Interviewer: What surface does this minibinder cover on its target, an aldo/keto reductase from Bacillota?

The target sequence is MEYRILGRTGIKVSAIGIGGEGFEKKSYEDCQAIIDCAFKEGINFIDIYNSNPEVRNNVGKALRKYPRRSFVIEGHLCSTWDDGQYRRTRNFDETVNSFEDLLTRMQLDYVDVGMIHYVDEQKDFDTIFAGEIIKYANELKEKGLIKAIGISNP

The 87-residue starting binder is MEDDLEVYSFPFELNIEKSDEEVLEDLDEALEDYIEDAGIDDEEIIEELKEFVDLISDDLIRLKKKFKKVVPNASIVKFIPKYIKNR

Folding the sequences together gives this model.
Amino acid sequence: MEYRILGRTGIKVSAIGIGGEGFEKKSYEDCQAIIDCAFKEGINFIDIYNSNPEVRNNVGKALRKYPRRSFVIEGHLCSTWDDGQYRRTRNFDETVNSFEDLLTRMQLDYVDVGMIHYVDEQKDFDTIFAGEIIKYANELKEKGLIKAIGISNP
Amino acid sequence: MEDDLEVYSFPFELNIEKSDEEVLEDLDEALEDYIEDAGIDDEEIIEELKEFVDLISDDLIRLKKKFKKVVPNASIVKFIPKYIKNR
């Protein structure tokens, strides 16, 4: 398994992670088995891209048998779960509610990376950086609820 | 900027019932789809991503064999190859 350091954070990540979508419609027992196998084989990174509450619950439960510093969680800002579906949002209240739900359901005191994806190059980028979302991300980092802010193009 | 890194990541659907060759073909296709969808046109980055996929290919085949033993009712696992370029 290849590993890289995530920028200046000192966070070591495996070259292959597990995506949160892979846990959808699976039992807790299947989610536990997937995580156990992944971590045994050297994966240390889970990207909870989807805001699916049941995935958050199952993965959160599965992670409790592992030391918190042994794994890396990427949570997404600007994602929400609405009417049984993932939805991207730029709404501040939805962003805050979804991130608080992430920590609560996964029983985490923090996530390692708070990711923001932009889809319309300059326009979407300007909206994120002119608005409350980046201010919120910086507050989360200051409080230690995220360790790093990630900004990337999908 | 606080971080001098470029992160290139894409979802890959590993079907544990496929042959090793078919899985590697799926991985190449997933990379090509990602390059197109992300609008990546830098030839150096494209070549680096192809080299990265080759680098992780043995790991993915090993993961396929391991997951086949522990997830008998699921033929598909979502992986995220993540290429991190430090600059």

Designer: It covers a largely hydrophobic patch formed by a strand, a neighbouring helix and nearby loops. The binder's third strand makes backbone hydrogen bonds with target A15, G17 and G19, while its second helix lies across target I16, I34, C37 and I43. Every structure and outcome here comes from computational prediction, not measurement. Each round is compared with the incumbent, the best design so far.

Interviewer: What does Y34→P do in the binder's first helix?

Designer: It is predicted to diminish binding. Neither residue holds a steady contact with the target, so the interface offers no explanation. Proline lacks the backbone hydrogen a helix needs and may disturb the binder's fold.

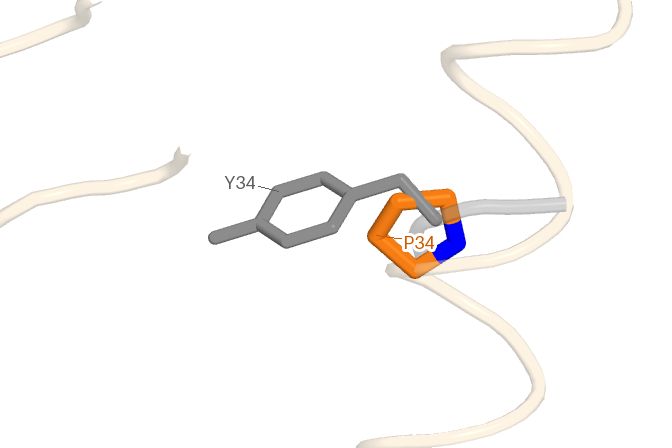
Y34→P, with the old binder overlaid on the new pose, the old side chain gray and the new orange; target residues, blue in close-ups, are too distant to appear. These views use one predicted model apiece and draw its polar contacts as dashes; only those that persist from model to model count as bonds in the text.

Interviewer: And E2→D, in the binder's opening loop?

Designer: Predicted binding is about the same. The side chain shortens but keeps its charge, and neither version engages the target consistently.

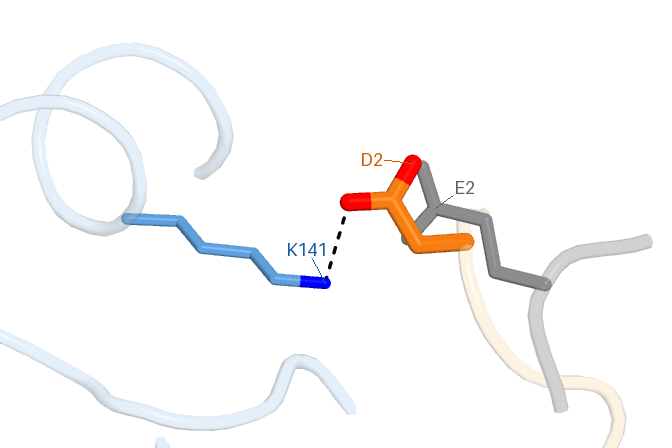
Binder E2→D, shown with target K141.

Interviewer: What about D59→V in the second helix?

Designer: That is predicted to diminish binding. The aspartate only grazes target M1, E2 and I16. Valine settles against M1 and I16, but binder L55 loses its contact with target E2, and binder L63 with target I16. The new packing may come at its neighbours' expense, and valine also tends to suit helices poorly.

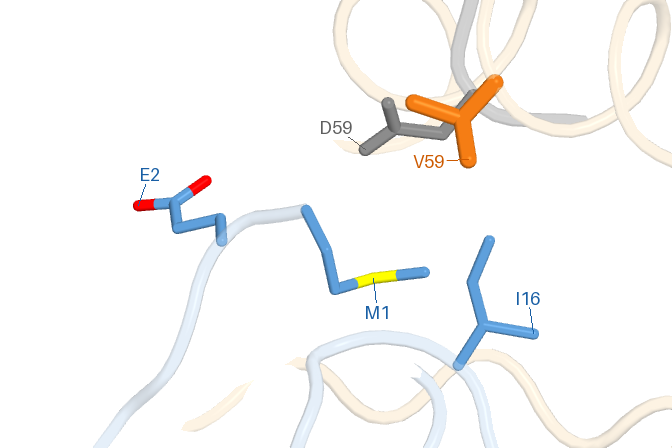
Binder D59→V beside target M1, E2 and I16.

Interviewer: How does D4→F fare in the opening loop?

Designer: It leaves predicted binding essentially unchanged. The aspartate's salt bridge to target R8 gives way to hydrophobic contacts with target F129, I134, I149 and I151. Binder L5 trades target G7 for A148, and binder D3 takes over the bridge to R8, which may compensate.

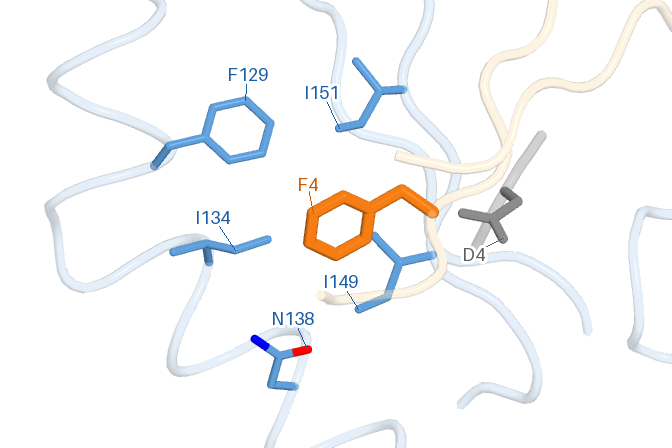
Binder D4→F with target F129, I134, N138, I149 and I151, the old binder overlaid on the new pose.

Interviewer: And D28→E in the first helix?

Designer: Binding is expected to stay level. One acid replaces another at a position with no lasting target contact.

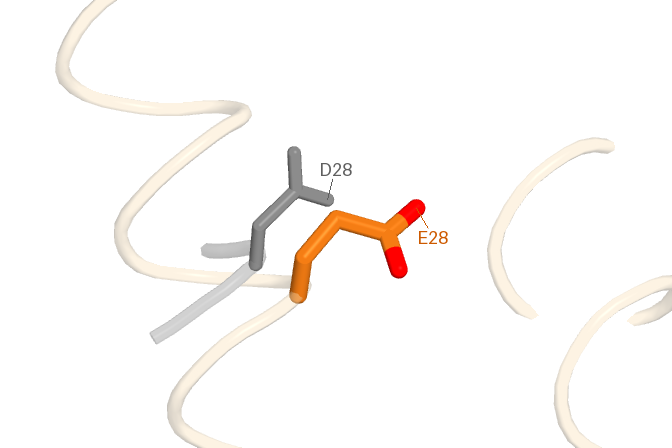
Binder D28→E, with no target residue near enough to draw.

Interviewer: What happens with the charge reversal D4→R?

Designer: Predicted binding hardly moves. Arginine gives up the bridge to target R8 and only brushes target F129, I149 and I151, while binder K78 loses contact with target E21. Both substitutions at position 4 suggest that its salt bridge is dispensable.

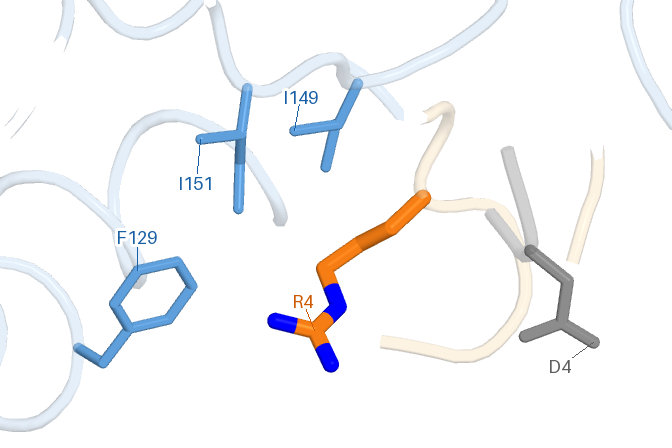
Binder D4→R with target F129, I149 and I151, the old binder overlaid on the new pose.

Interviewer: What about E2→W in the same loop?

Designer: It is predicted to make no real difference. Tryptophan reaches target I149 and G150, where glutamate has no steady partner. Contacts from a presumably flexible chain end may be worth little.

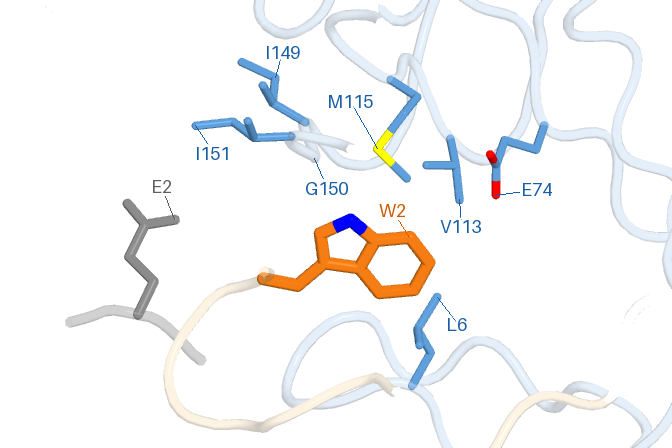
Binder E2→W with target residues including I149, G150 and I151, the old binder overlaid on the new pose.

Interviewer: What does F67→A do in the second helix?

Designer: It is predicted to diminish binding sharply. The phenylalanine ring rests on I34, C37 and A38 of the target helix, whereas alanine scarcely reaches C37. Binder F79 also loses target I18, and binder I84 loses target R4. New contacts elsewhere, including binder V7 with target M115, do not make up for this. The ring probably serves as a hydrophobic anchor.

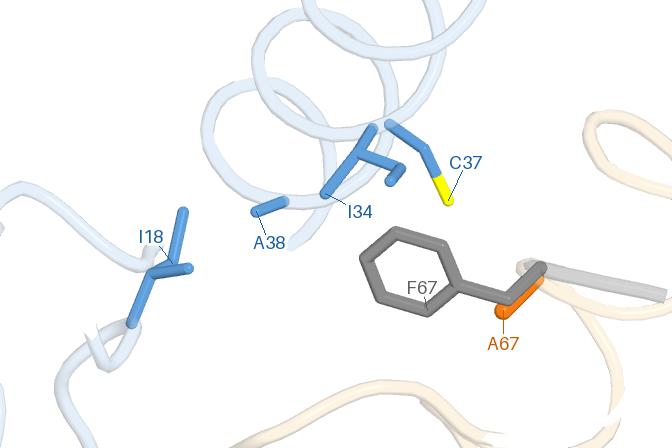
Binder F67→A with target I18, I34, C37 and A38.

Interviewer: And I80→S in the third strand?

Designer: This is predicted to diminish binding. Serine keeps the backbone hydrogen bond to target G17 but loses isoleucine's packing against target G19, while binder M1 gains a contact with target I149. Isoleucine favors strands and can cover the surface a glycine leaves open, which may explain the difference.

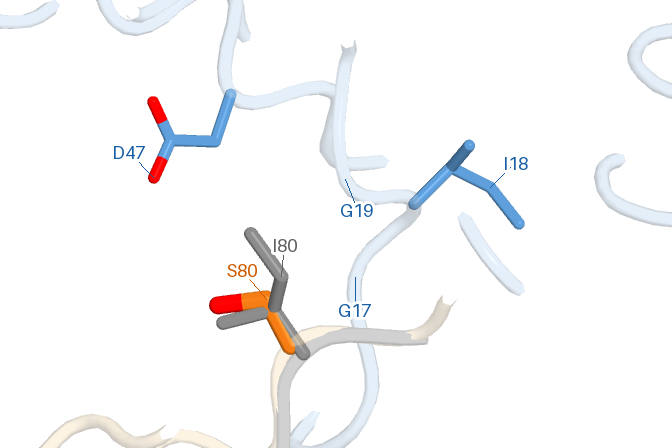
Binder I80→S with target G17, I18, G19 and D47.

Interviewer: What comes of A74→T, in the loop before that strand?

Designer: It is predicted to boost binding, and this variant replaces the starting design as the incumbent. Alanine only skims target K26, while threonine packs against it. The slightly larger side chain plausibly closes a gap beside the lysine.

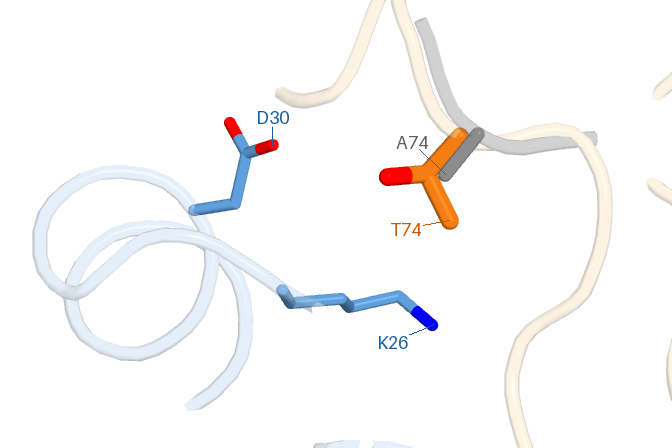
Binder A74→T near target K26 and D30.

Interviewer: With T74 in place, how does K82→M fare in the third strand?

Designer: Predicted binding holds steady, so lysine stays. Methionine loses the salt bridge to target E74, keeps the backbone bond to target A15 and the packing on F45, and adds V13. Either the extra packing offsets the lost bridge, or the charge matters little.

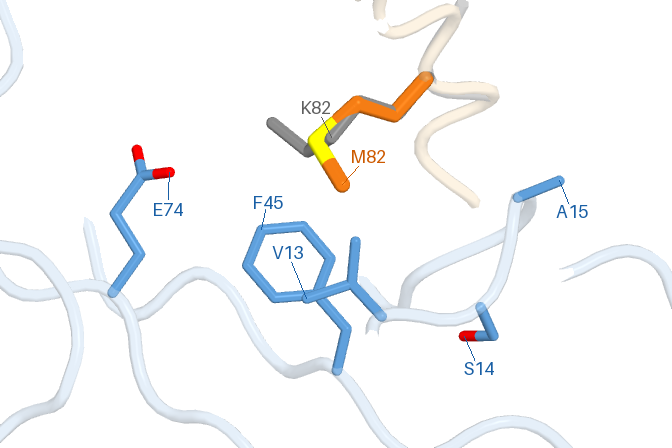
Binder K82→M with target V13, S14, A15, F45 and E74.

Interviewer: And A38→V in the binder's first helix?

Designer: The prediction is about even. Valine loses alanine's contact with target P154. Binder R62 also loses a salt bridge to target E41, and binder K78 its contact with target G22, apparently at little cost.

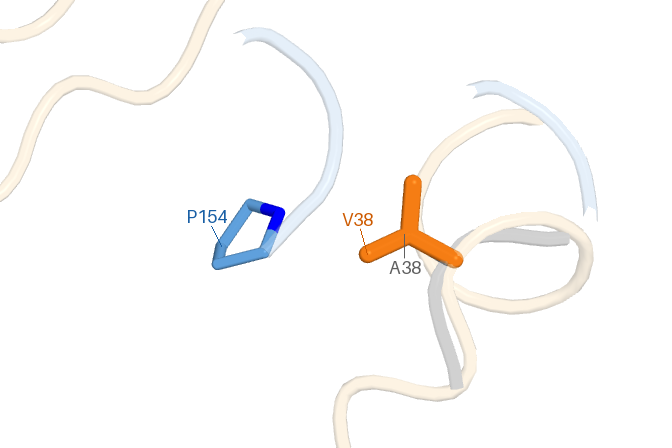
Binder A38→V beside target P154.

Interviewer: What about I84→F in the third strand?

Designer: That substitution is predicted to diminish binding. The incumbent's isoleucine lies against target R4, whereas phenylalanine meets target L6, V13 and F45. New polar contacts appear too, including a salt bridge from binder K82 to target D47. These gains don't explain the result, though the ring may fit awkwardly, or the R4 contact may matter.

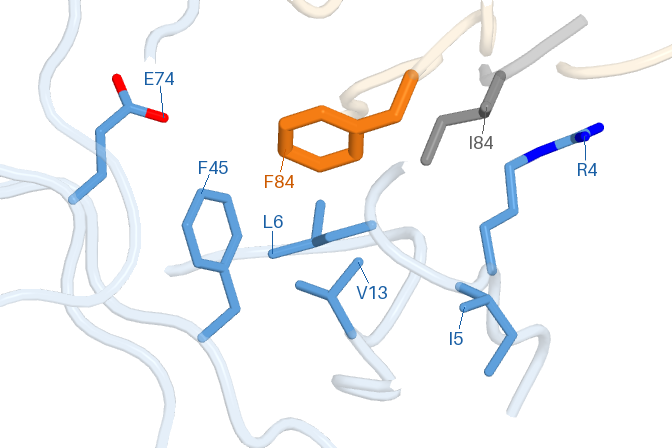
Binder I84→F with target residues including R4, L6, V13 and F45.

Interviewer: How does the round with D3→R, in the opening loop, turn out?

Designer: Arginine is predicted to diminish binding. It touches target I151, where aspartate has no stable contact, and binder N86 gains a hydrogen bond to the backbone of target G7. Neither accounts for the decline. Repulsion from target R8 is possible, but that is a guess.

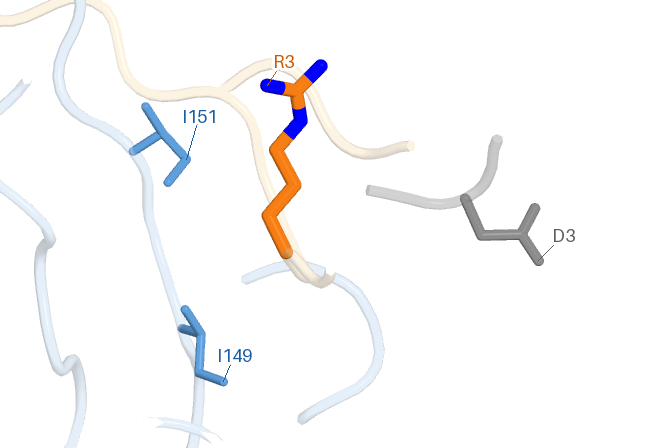
Binder D3→R with target I149 and I151, the old binder overlaid on the new pose.

Interviewer: And T74→L, in the loop before the third strand?

Designer: Binding is predicted to be much the same, so threonine stays. Leucine keeps the contact with target K26 and also reaches target I34. Meeting K26 seems to be enough, with no reward for further bulk.

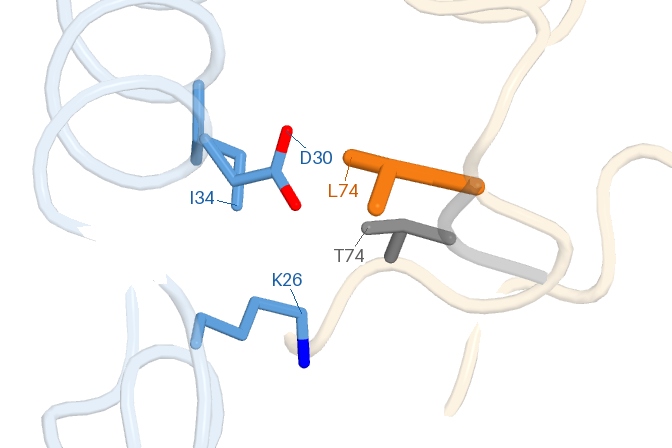
Binder T74→L with target K26, D30 and I34.

Interviewer: What does F79→L do in the third strand?

Designer: It is predicted to boost binding and joins T74 in the incumbent. Phenylalanine contacts target I16, I18 and I43, while leucine keeps only I16, so the contacts alone don't explain the gain. A smaller hydrophobic side chain may let the strand sit more comfortably.

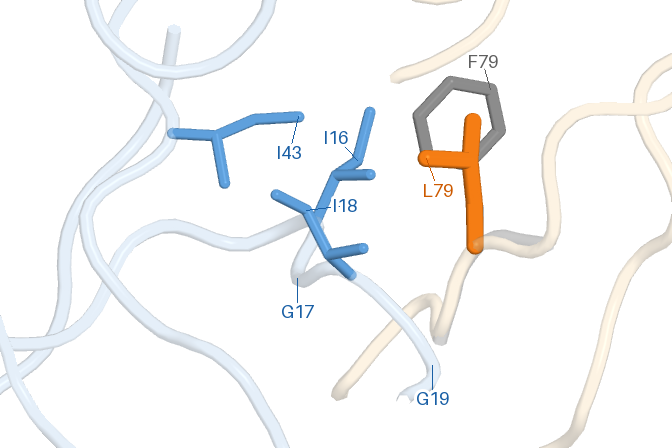
Binder F79→L with target I16, G17, I18, G19 and I43.

Interviewer: And N86→Q, in the binder's tail?

Designer: No appreciable change in binding is predicted. Asparagine lightly touches target I5, and the longer glutamine makes only glancing contact with target R4 and I5. The incumbent stands.

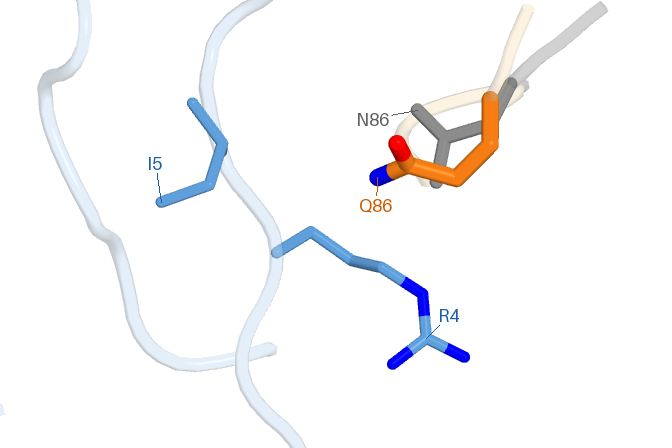
Binder N86→Q near target R4 and I5.

Interviewer: Which design is best overall?

Designer: The one carrying A74→T/F79→L. Together these are predicted to boost binding over the start, and the interface is modelled with confidence.

Its sequence is MEDDLEVYSFPFELNIEKSDEEVLEDLDEALEDYIEDAGIDDEEIIEELKEFVDLISDDLIRLKKKFKKVVPNTSIVKLIPKYIKNR

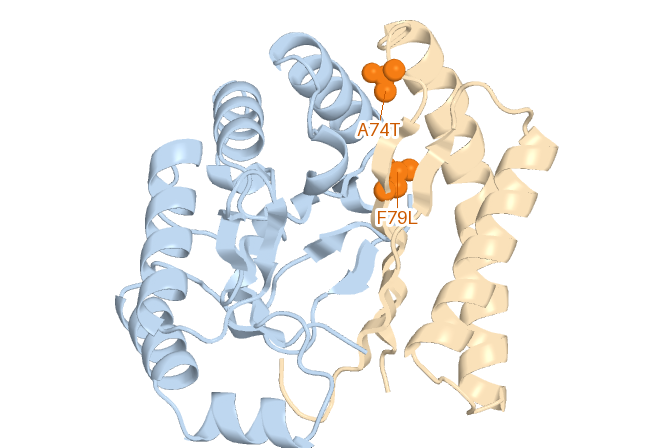
The final complex, with the target pale blue, the binder pale orange and the side chains from A74→T/F79→L as orange spheres.

Interviewer: So what does this target want from a binder?

Designer: The predictions favor a paired strand beside a hydrophobic helix face. Binder K78, I80 and K82 bond to the backbone of target G19, G17 and A15. Along that binder strand, leucine is preferred to phenylalanine at 79, and isoleucine to serine at 80 and to phenylalanine at 84. Position 82 accepts lysine or methionine.

On the binder's second helix, I56, L60 and L63 cover target I16, and position 67 appears to need a large hydrophobic side chain against target I34, C37 and A38. Binder position 74 does best with enough reach to meet target K26, as threonine and leucine have.

Above all, the predictions argue against cutting F67 down to alanine. They also disfavor proline at binder position 34, valine at 59 and arginine at 3, and they give no reward for extra hydrophobic contacts from the opening loop.